The starting design is a 64-residue minibinder that lays two helices against biotin--[biotin carboxyl-carrier protein] ligase from Burkholderiales. Every structure and every effect on binding described here is computed, not measured.

Target sequence: MDQGLADLNRAAEQLWLAAQPDWPTLSVEVLPEVGSTNAHALAMGRDGARDPVVVTAWRQTAGRGRAGRQWDAQPGQTLTVSLALPLRLAEVPGGGSALSLAVGLWTAQALDKLRSGAGAHALQLKWPNDLWVDDRKLAGILIEAIQGPALAPEQRWVVIGLGLNLAGTPAALQRERTDAATGLGLALTPGQAMVAVVPALLQGLQQFEHTGFSPLRQAYAARDALLGRHVALWKHMQAPLGGATASDAEGLARGVDDHGALLVDDGRGTLIPWSIGEVSVRPRPHPL

Starting binder sequence: MTREEKIELAEEIIEELEEMIADQFKILNDGGDAEDERFSKGQEILKNIVKSKWAVEEVLEALQ

Predicted structure:
Amino acid sequence: MDQGLADLNRAAEQLWLAAQPDWPTLSVEVLPEVGSTNAHALAMGRDGARDPVVVTAWRQTAGRGRAGRQWDAQPGQTLTVSLALPLRLAEVPGGGSALSLAVGLWTAQALDKLRSGAGAHALQLKWPNDLWVDDRKLAGILIEAIQGPALAPEQRWVVIGLGLNLAGTPAALQRERTDAATGLGLALTPGQAMVAVVPALLQGLQQFEHTGFSPLRQAYAARDALLGRHVALWKHMQAPLGGATASDAEGLARGVDDHGALLVDDGRGTLIPWSIGEVSVRPRPHPL
Amino acid sequence: MTREEKIELAEEIIEELEEMIADQFKILNDGGDAEDERFSKGQEILKNIVKSKWAVEEVLEALQ
């Protein structure tokens, strides 16, 4: 018996039992191996799923990131999980596009509770879909949505993918990247991380559908990795490795607005809002 | 039965219970009607299978 997979199975059972009072239709699927947990959960929605599902995998062979990037995962060293459920995204106050920011915030808050008492810095959020420690990626969030055939017209089958690095950085696997992934620095199993994080997402989602991102803005700002920093932005593509390629825009990051857009002061008298999905962004040393 | 034979049996039982758990999750996911009494019974069955597996896991831990 693979002890790591057995631990993940146990965690799925714990998660299911704990969720029963508030989420009686939730199911949890543990896959020994899958291409992508998001792809699997999307397929479930296309096949008529209409109740919440958690999909986690011990090994993910074709993990996906935003804008077609690949998510690298190592068994036992990463949590790979998707939470899928129907949501009324069009009815979210201020719009549903900021959901990735909310997921990042709830994830960071849940993990920081496990890290308390050690002088650990609060986990940071890099707009629009990353968690950071020391300017290095700890986790990535990928949200995908479809119209499920079993859902009402105003609903979408929303798949929230989370890839979380638990052990040290897998930098040896991502040679020459300046944004190399890093680990949480705690002795957590994927199952322990899942049991800590997924309930927080479920609880947050109950409120987000009703209130949108606006009530979360201040808490997000307290963890905003870009706030007050000079940033470079690229349209149509991920930011280049190393940061040497000419950007499409630059300026001082002034946080996010109530809709989750990144506010950038380019020195020309107005703040420019950039929507999630419009640009890639990274901090860049201010030349002046 | 030897200690080693008890360990092997406990591991076999856990594997069978894991298969039953996975099957019950699939049944729940295949779109059972939440208001259906049979769905509620399926949830109760799953809860009992999980508790049984956890009890056997405690036995296995004590044997090791």
């Amino acid at each position: 018996m693979d002890q790591g997979l057995a631990d993940l199975n146990r965690a799925a059972e714990q998660l299911w039992l704990a969720a029963q009072p508030d989420w009686p239709t939730l199911s949890v699927e543990v896959l020994p191996e899958v291409g992508s947990t998001n792809a699997h959960a999307l397929a479930m929605g296309r096949d008529g799923a209409r109740d919440p599902v958690v999909v986690t995998a011990w090994r993910q062979t074709a993990g996906r990131g935003r804008a077609g990037r690949q998510w690298d995962a190592q068994p036992g060293q990463t949590l790979t999980v998707s939470l899928a459920l129907p949501l009324r995204l069009a009815e979210v106050p201020g719009g549903g596009s900021a959901l990735s920011l909310a997921v990042g915030l709830w994830t960071a808050q849940a993990l920081d509770k496990l890290r308390s008492g050690a002088g650990a810095h609060a986990l940071q959020l890099k707009w629009p879909n990353d968690l950071w420690v020391d300017d290095r990626k700890l986790a990535g969030i990928l949200i995908e949505a479809i119209q499920g055939p079993a859902l009402a017209p105003e609903q979408r089958w929303v798949v929230i993918g989370l890839g979380l690095n638990l052990a040290g950085t897998p930098a040896a696997l991502q040679r020459e990247r300046t944004d190399a992934a890093t680990g949480l620095g705690l002795a957590l199993t994927p199952g322990q991380a899942m049991v800590a994080v997924v309930p927080a997402l479920l609880q947050g989602l109950q409120q987000f559908e009703h209130t949108g991102f606006s009530p979360l803005r201040q808490a997000y700002a307290a963890r905003d990795a870009l706030l007050g920093r000079h940033v470079a932005l690229w349209k149509h593509m991920q930011a280049p490795l190393g940061g040497a390629t000419a950007s499409d825009a630059e300026g001082l990051a002034r946080g996010v607005d109530d809709h989750g857009a990144l506010l950038v002061d380019d020195g020309r008298g107005t703040l420019i809002p950039w929507s999630i999905g419009e640009v890639s962004v990274r901090p860049r040393p201010h030349p002046l | 039965m030897t200690r080693e034979e008890k360990i092997e049996l406990a591991e076999e039982i856990i594997e069978e219970l894991e298969e039953m758990i996975a099957d019950q999750f699939k049944i729940l996911n295949d779109g059972g009607d939440a208001e259906d009494e049979r769905f509620s019974k399926g949830q109760e069955i799953l809860k009992n299978i999980v508790k049984s597996k956890w009890a056997v896991e405690e036995v296995l831990e004590a044997l090791q």

Much of the site is a helix near the target's N-terminus. From the binder's first helix, I14 rests on target M1, E18 hydrogen-bonds to target N9, and I21 lies against target E13. Farther along, binder F25 sits against W16 of that helix and the target's strand residues S27 and V28, while binder N29 also meets S27.

On the binder's second helix, F39 touches target T25, and Q43 hydrogen-bonds to target Q20 and the backbone of target P24. Binder Q43, L46 and K47 gather around target W16, while V50 and K53 lean on target E13, with K53 also forming a salt bridge. Binder W54 spreads across target R10, E13, Q14 and L17 and hydrogen-bonds to E13, and binder E57 pairs with R10. Each candidate is made from the best design so far, the incumbent, and compared with it.

The first candidate is E18Q/N29R, and predicted affinity rises sharply. Binder Q18 stays against target N9, though without the glutamate's hydrogen bond. R29 keeps the contact with target S27 and extends to target M44, while binder K53 stops packing against target E13. The longer arginine may cover more surface, and removing a negative charge near E13 may ease repulsion, but the two effects cannot be separated. Both substitutions pass into the new incumbent.

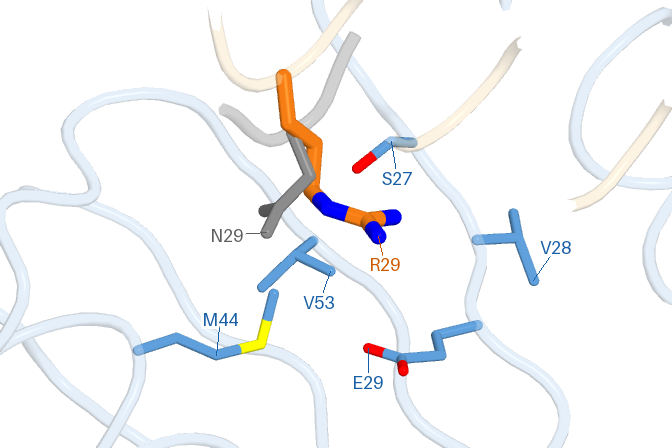
N29R, with the old side chain in gray, the new one in orange, and target S27, V28, E29, M44 and V53 in blue. These views use one predicted model apiece and draw its polar contacts as dashes; the text follows the consensus of the predictions, so the two can differ.

With Q18E/W54F, predicted affinity falls steeply. The binder can no longer be placed reliably on the target, so there are no new contacts to read. Phenylalanine is smaller than tryptophan and lacks the ring NH that can donate a hydrogen bond to target E13, while Q18E puts an acid back near that same residue. Either could contribute, and neither is kept.

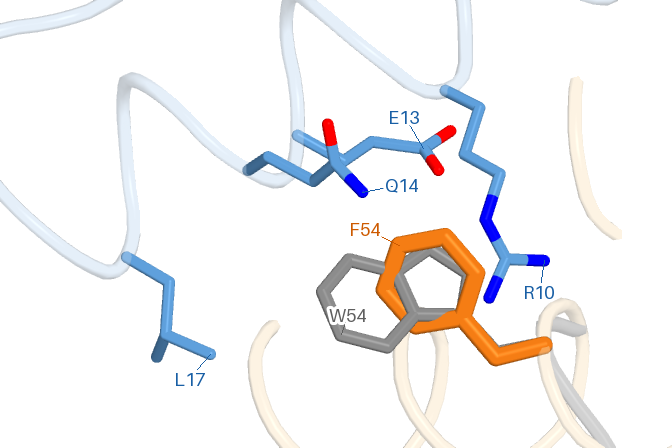
W54F, overlaid on the incumbent's pose, with target R10, E13, Q14 and L17.

E15K/F39D is predicted to be damaging. Binder E15 only grazes target M1, and K15 has no lasting partner. D39 gives up the phenylalanine's contact with target T25, and binder Q43 loses its hydrogen bond to target Q20. Swapping an aromatic ring for a short, charged group plausibly loosens this end of the interface, although the lysine may share the blame. The incumbent stays.

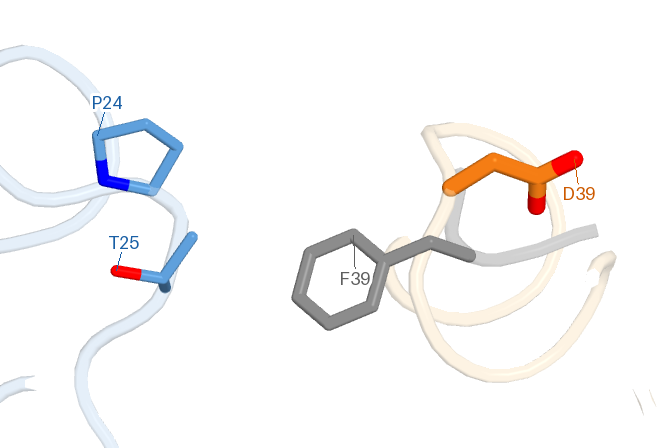
F39D beside target P24 and T25.

S52A leaves predicted affinity essentially unchanged. Neither serine nor alanine at this binder position makes a stable contact with the target. Alanine generally suits a helix better, but no benefit shows here, and S52 is retained.

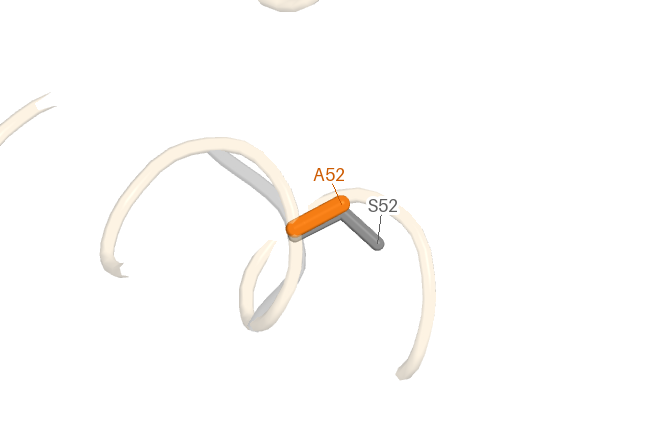
S52A, with no target residue near enough to be drawn.

For V50S, the prediction is a large drop in affinity. In the incumbent, binder V50 presses against target E13, whereas the candidate has no dependable binding arrangement. Valine can cover the nonpolar stem of a glutamate, and it sits one helical turn from binder W54. A small, polar serine probably leaves that patch poorly packed. Because this is a lone substitution, the loss belongs to position 50, and the valine remains.

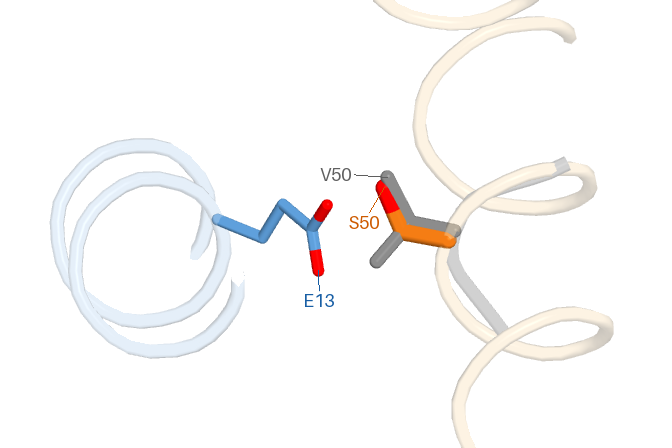
V50S, superimposed on the incumbent's pose, with target E13.

Next is E58D, which is predicted to be advantageous. Binder E58 only brushes target R10, but D58 forms a salt bridge with it. The charge is the same, so the shorter side chain presumably holds its carboxylate in a better place. Elsewhere, the backbone of binder W54 gains a hydrogen bond to R10, binder E11 and I14 settle against target M1, and binder I21 eases away from target E13. This candidate becomes the incumbent.

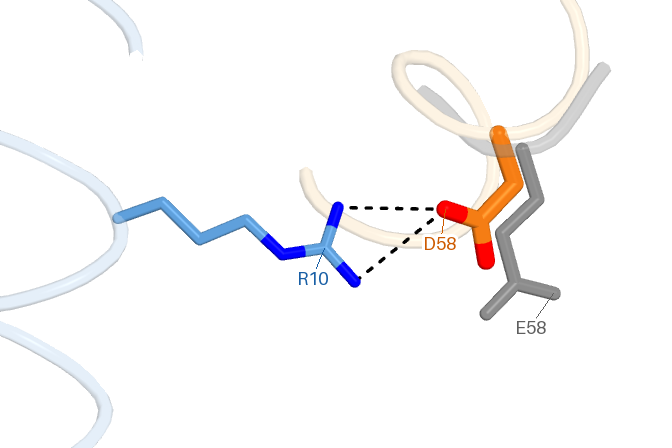
E58D and target R10.

Q18M/L46M lowers predicted affinity greatly. Binder M18 lies against target M1 instead of N9, while M46 touches target W16 as the leucine does. Binder K53 gains packing against target E13, but E11 and I14 come off target M1, and the backbone bond from W54 to target R10 disappears. The flexible methionines may alter how the helices are seated, though their separate roles are unknown. Neither is carried forward.

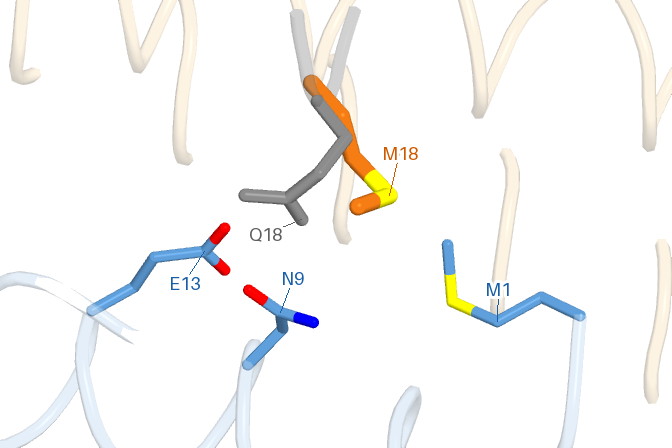
Q18M with target M1, N9 and E13.

The pair K41E/W54H is predicted to be severely damaging, and the incumbent stands. No trustworthy model of the complex emerges. In the incumbent, binder K41 has no regular partner on the target, whereas W54 spans target R10, E13, Q14 and L17. Histidine can donate a hydrogen bond but offers much less nonpolar surface, which could explain the loss. An effect of the charge reversal at position 41 cannot be excluded.

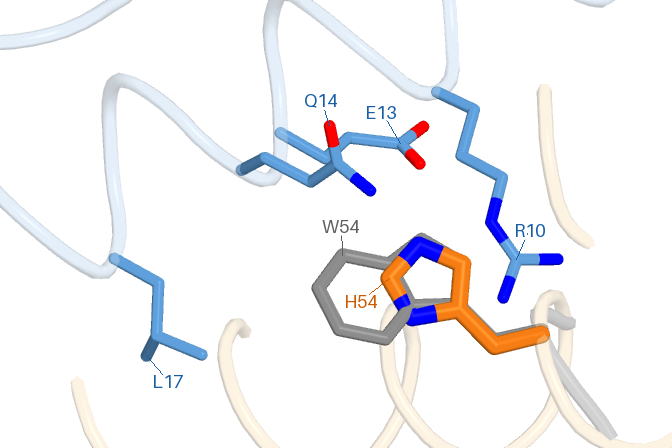
W54H, placed on the incumbent's pose, among target R10, E13, Q14 and L17.

With G31I, predicted affinity rises. Binder G31 makes no persistent target contact, and I31 only skims target R50, which seems too little to account for the gain. Farther away, binder Q18 acquires hydrogen bonds to target N9 and E13. One possibility is that replacing a flexible glycine steadies the end of the first helix and improves how the rest of it lies. I31 joins Q18, R29 and D58 in the incumbent.

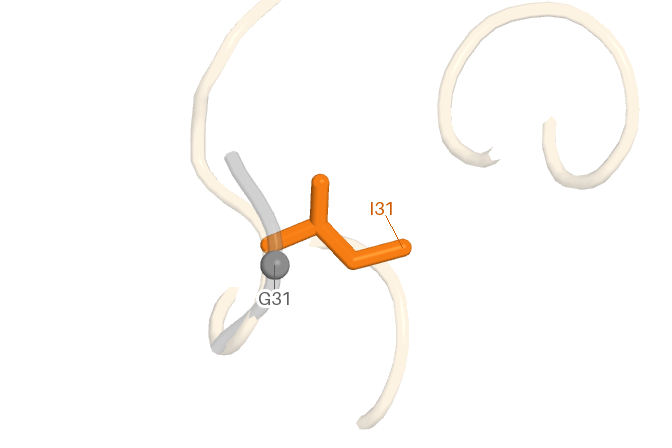
G31I, with no target residue within drawing distance.

F25K/I31N brings a steep fall in predicted affinity. The packing of binder F25 against target W16, S27 and V28 gives way to a hydrogen bond from K25 to the V28 backbone, and N31 loses the faint touch on target R50. The binder shifts, breaking the hydrogen bonds from its Q18 to target N9 and E13 and from its R29 to target S27. A polar bond is probably poor compensation for a well-seated ring, but position 31 also matters on its own, so both may contribute. The candidate is dropped.

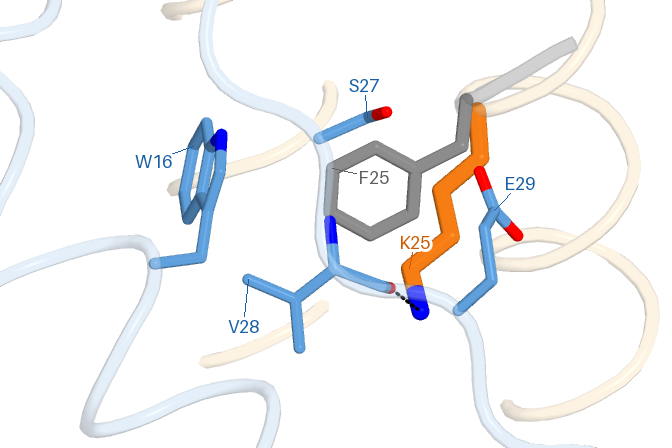
F25K against target W16, S27, V28 and E29.

E11R is predicted to be tolerated, with no real change in affinity. Binder E11 rests on target M1, while R11 finds no consistent partner. Losing that contact and reversing the charge have little net effect, which suggests a peripheral position. The incumbent keeps E11.

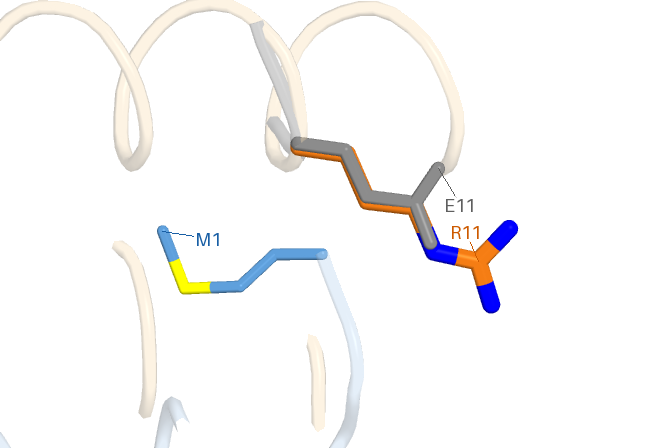
E11R near target M1.

At the same position, E11D holds predicted affinity about level and is not adopted. Aspartate keeps the charge but also loses touch with target M1. Taken together, the arginine and aspartate results imply that this contact with the target's N-terminus is worth little.

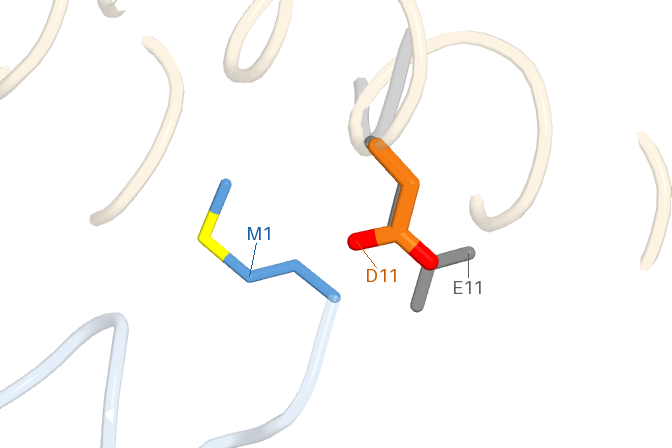
E11D near target M1.

Q43N makes no appreciable difference to predicted affinity. The shorter amide still hydrogen-bonds to target Q20 but no longer reaches the backbone of target P24. Meanwhile, binder R29 gains a salt bridge with target E29. The changes may offset each other, or the backbone bond may simply be dispensable. Q43 stays.

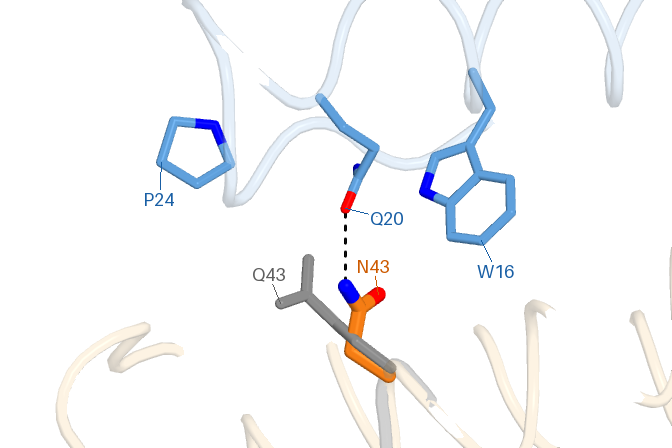
Q43N with target W16, Q20 and P24.

For A34I/W54Y, predicted affinity falls. In the binder's loop, I34 touches target P24 just as alanine does. Y54 keeps the packing against target R10 and E13 and the hydrogen bond to E13, but loses target Q14 and L17 and the backbone bond to R10. The salt bridge from binder D58 to R10 and the hydrogen bond from binder Q18 to target N9 also go. Tyrosine appears to supply tryptophan's polar function without its breadth, although I34 could play a part. Both are left behind.

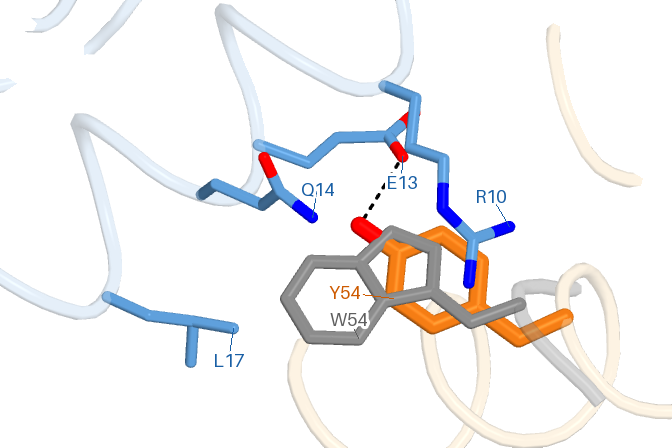
W54Y with target R10, E13, Q14 and L17.

K53R is predicted to be damaging. Both binder side chains form a salt bridge with target E13, so the charge pairing survives. What changes is binder Q18, which loses its packing against target N9 and its hydrogen bond to E13. The bulkier guanidinium group may disturb the spot where both binder helices approach that glutamate. The lysine is kept.

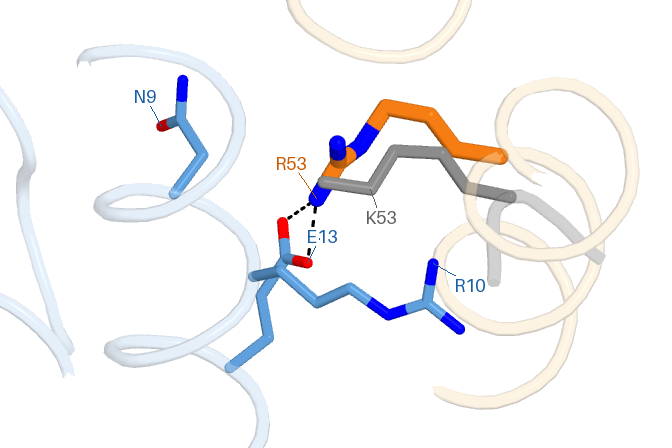
K53R alongside target N9, R10 and E13.

With I21P/I31V, predicted affinity drops a long way. The light touches of binder I21 on target E13 and I31 on target R50 vanish. Along the first helix, Q18 loses its hydrogen bond to target E13, F25 leaves target V28, and R29 no longer packs against target S27, though it gains a salt bridge with target E29. Proline lacks the backbone NH that a helix relies on, so distortion would fit these scattered losses, but its effect is not separated from the valine's. The incumbent is unchanged.

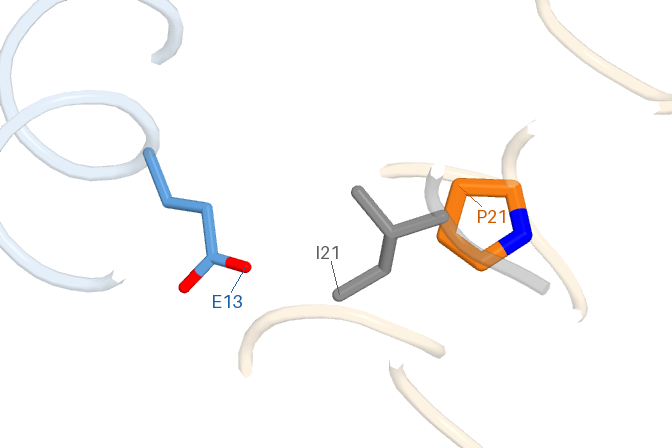
I21P and target E13.

Q18I is predicted to be tolerated, finishing about even with the incumbent without replacing it. Isoleucine cannot make the glutamine's hydrogen bonds to target N9 and E13, but it lies against target M1 and N9, and binder K53 gains packing against E13. Added nonpolar contact may compensate for the lost bonds.

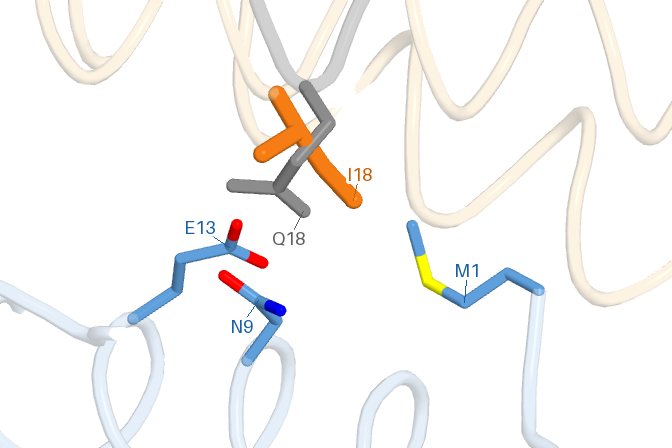
Q18I with target M1, N9 and E13.

The best design in the series is E18Q/N29R/G31I/E58D. Its predicted affinity is far above that of the start, and its interface is modelled with confidence.

Final binder sequence: MTREEKIELAEEIIEELQEMIADQFKILRDIGDAEDERFSKGQEILKNIVKSKWAVEDVLEALQ

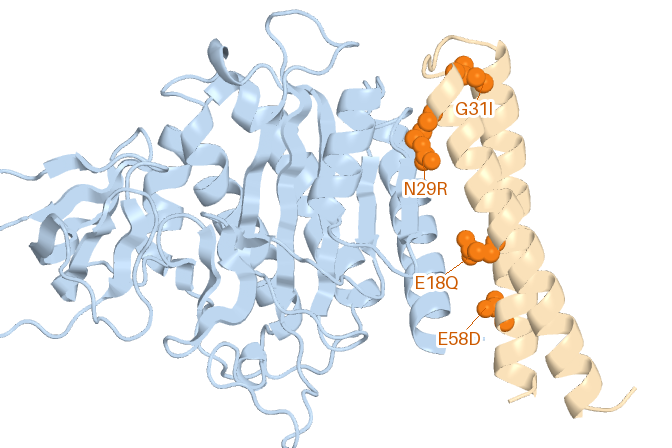
The whole final complex, with the target in pale blue, the binder in pale orange, and the side chains that differ from the start as orange spheres.

The predictions favor a binder that covers the target helix from R10 to L17 with closely fitting nonpolar surface. Valine at binder position 50 has direct support, since serine alone is very costly. Tryptophan looks best at 54, and phenylalanine suits both 25, against target W16 and the neighbouring strand, and 39, against target T25. Every candidate replacing one of these aromatics fares worse, though each carries a second substitution. Binder L46 and K47 complete the cover over target W16.

Around that core, the predictions favor complementary charges of suitable shape: lysine rather than arginine at binder position 53 for target E13, and aspartate rather than glutamate at 58, beside E57, for target R10. On the first helix, they favor Q18 together with R29, with isoleucine an equal option at 18, and isoleucine over glycine at 31. Binder positions 11, 43 and 52 accept the substitutions tried. The modelled results argue against small or polar replacements in the core and, less directly, against proline within the first helix or the methionine pair at 18 and 46.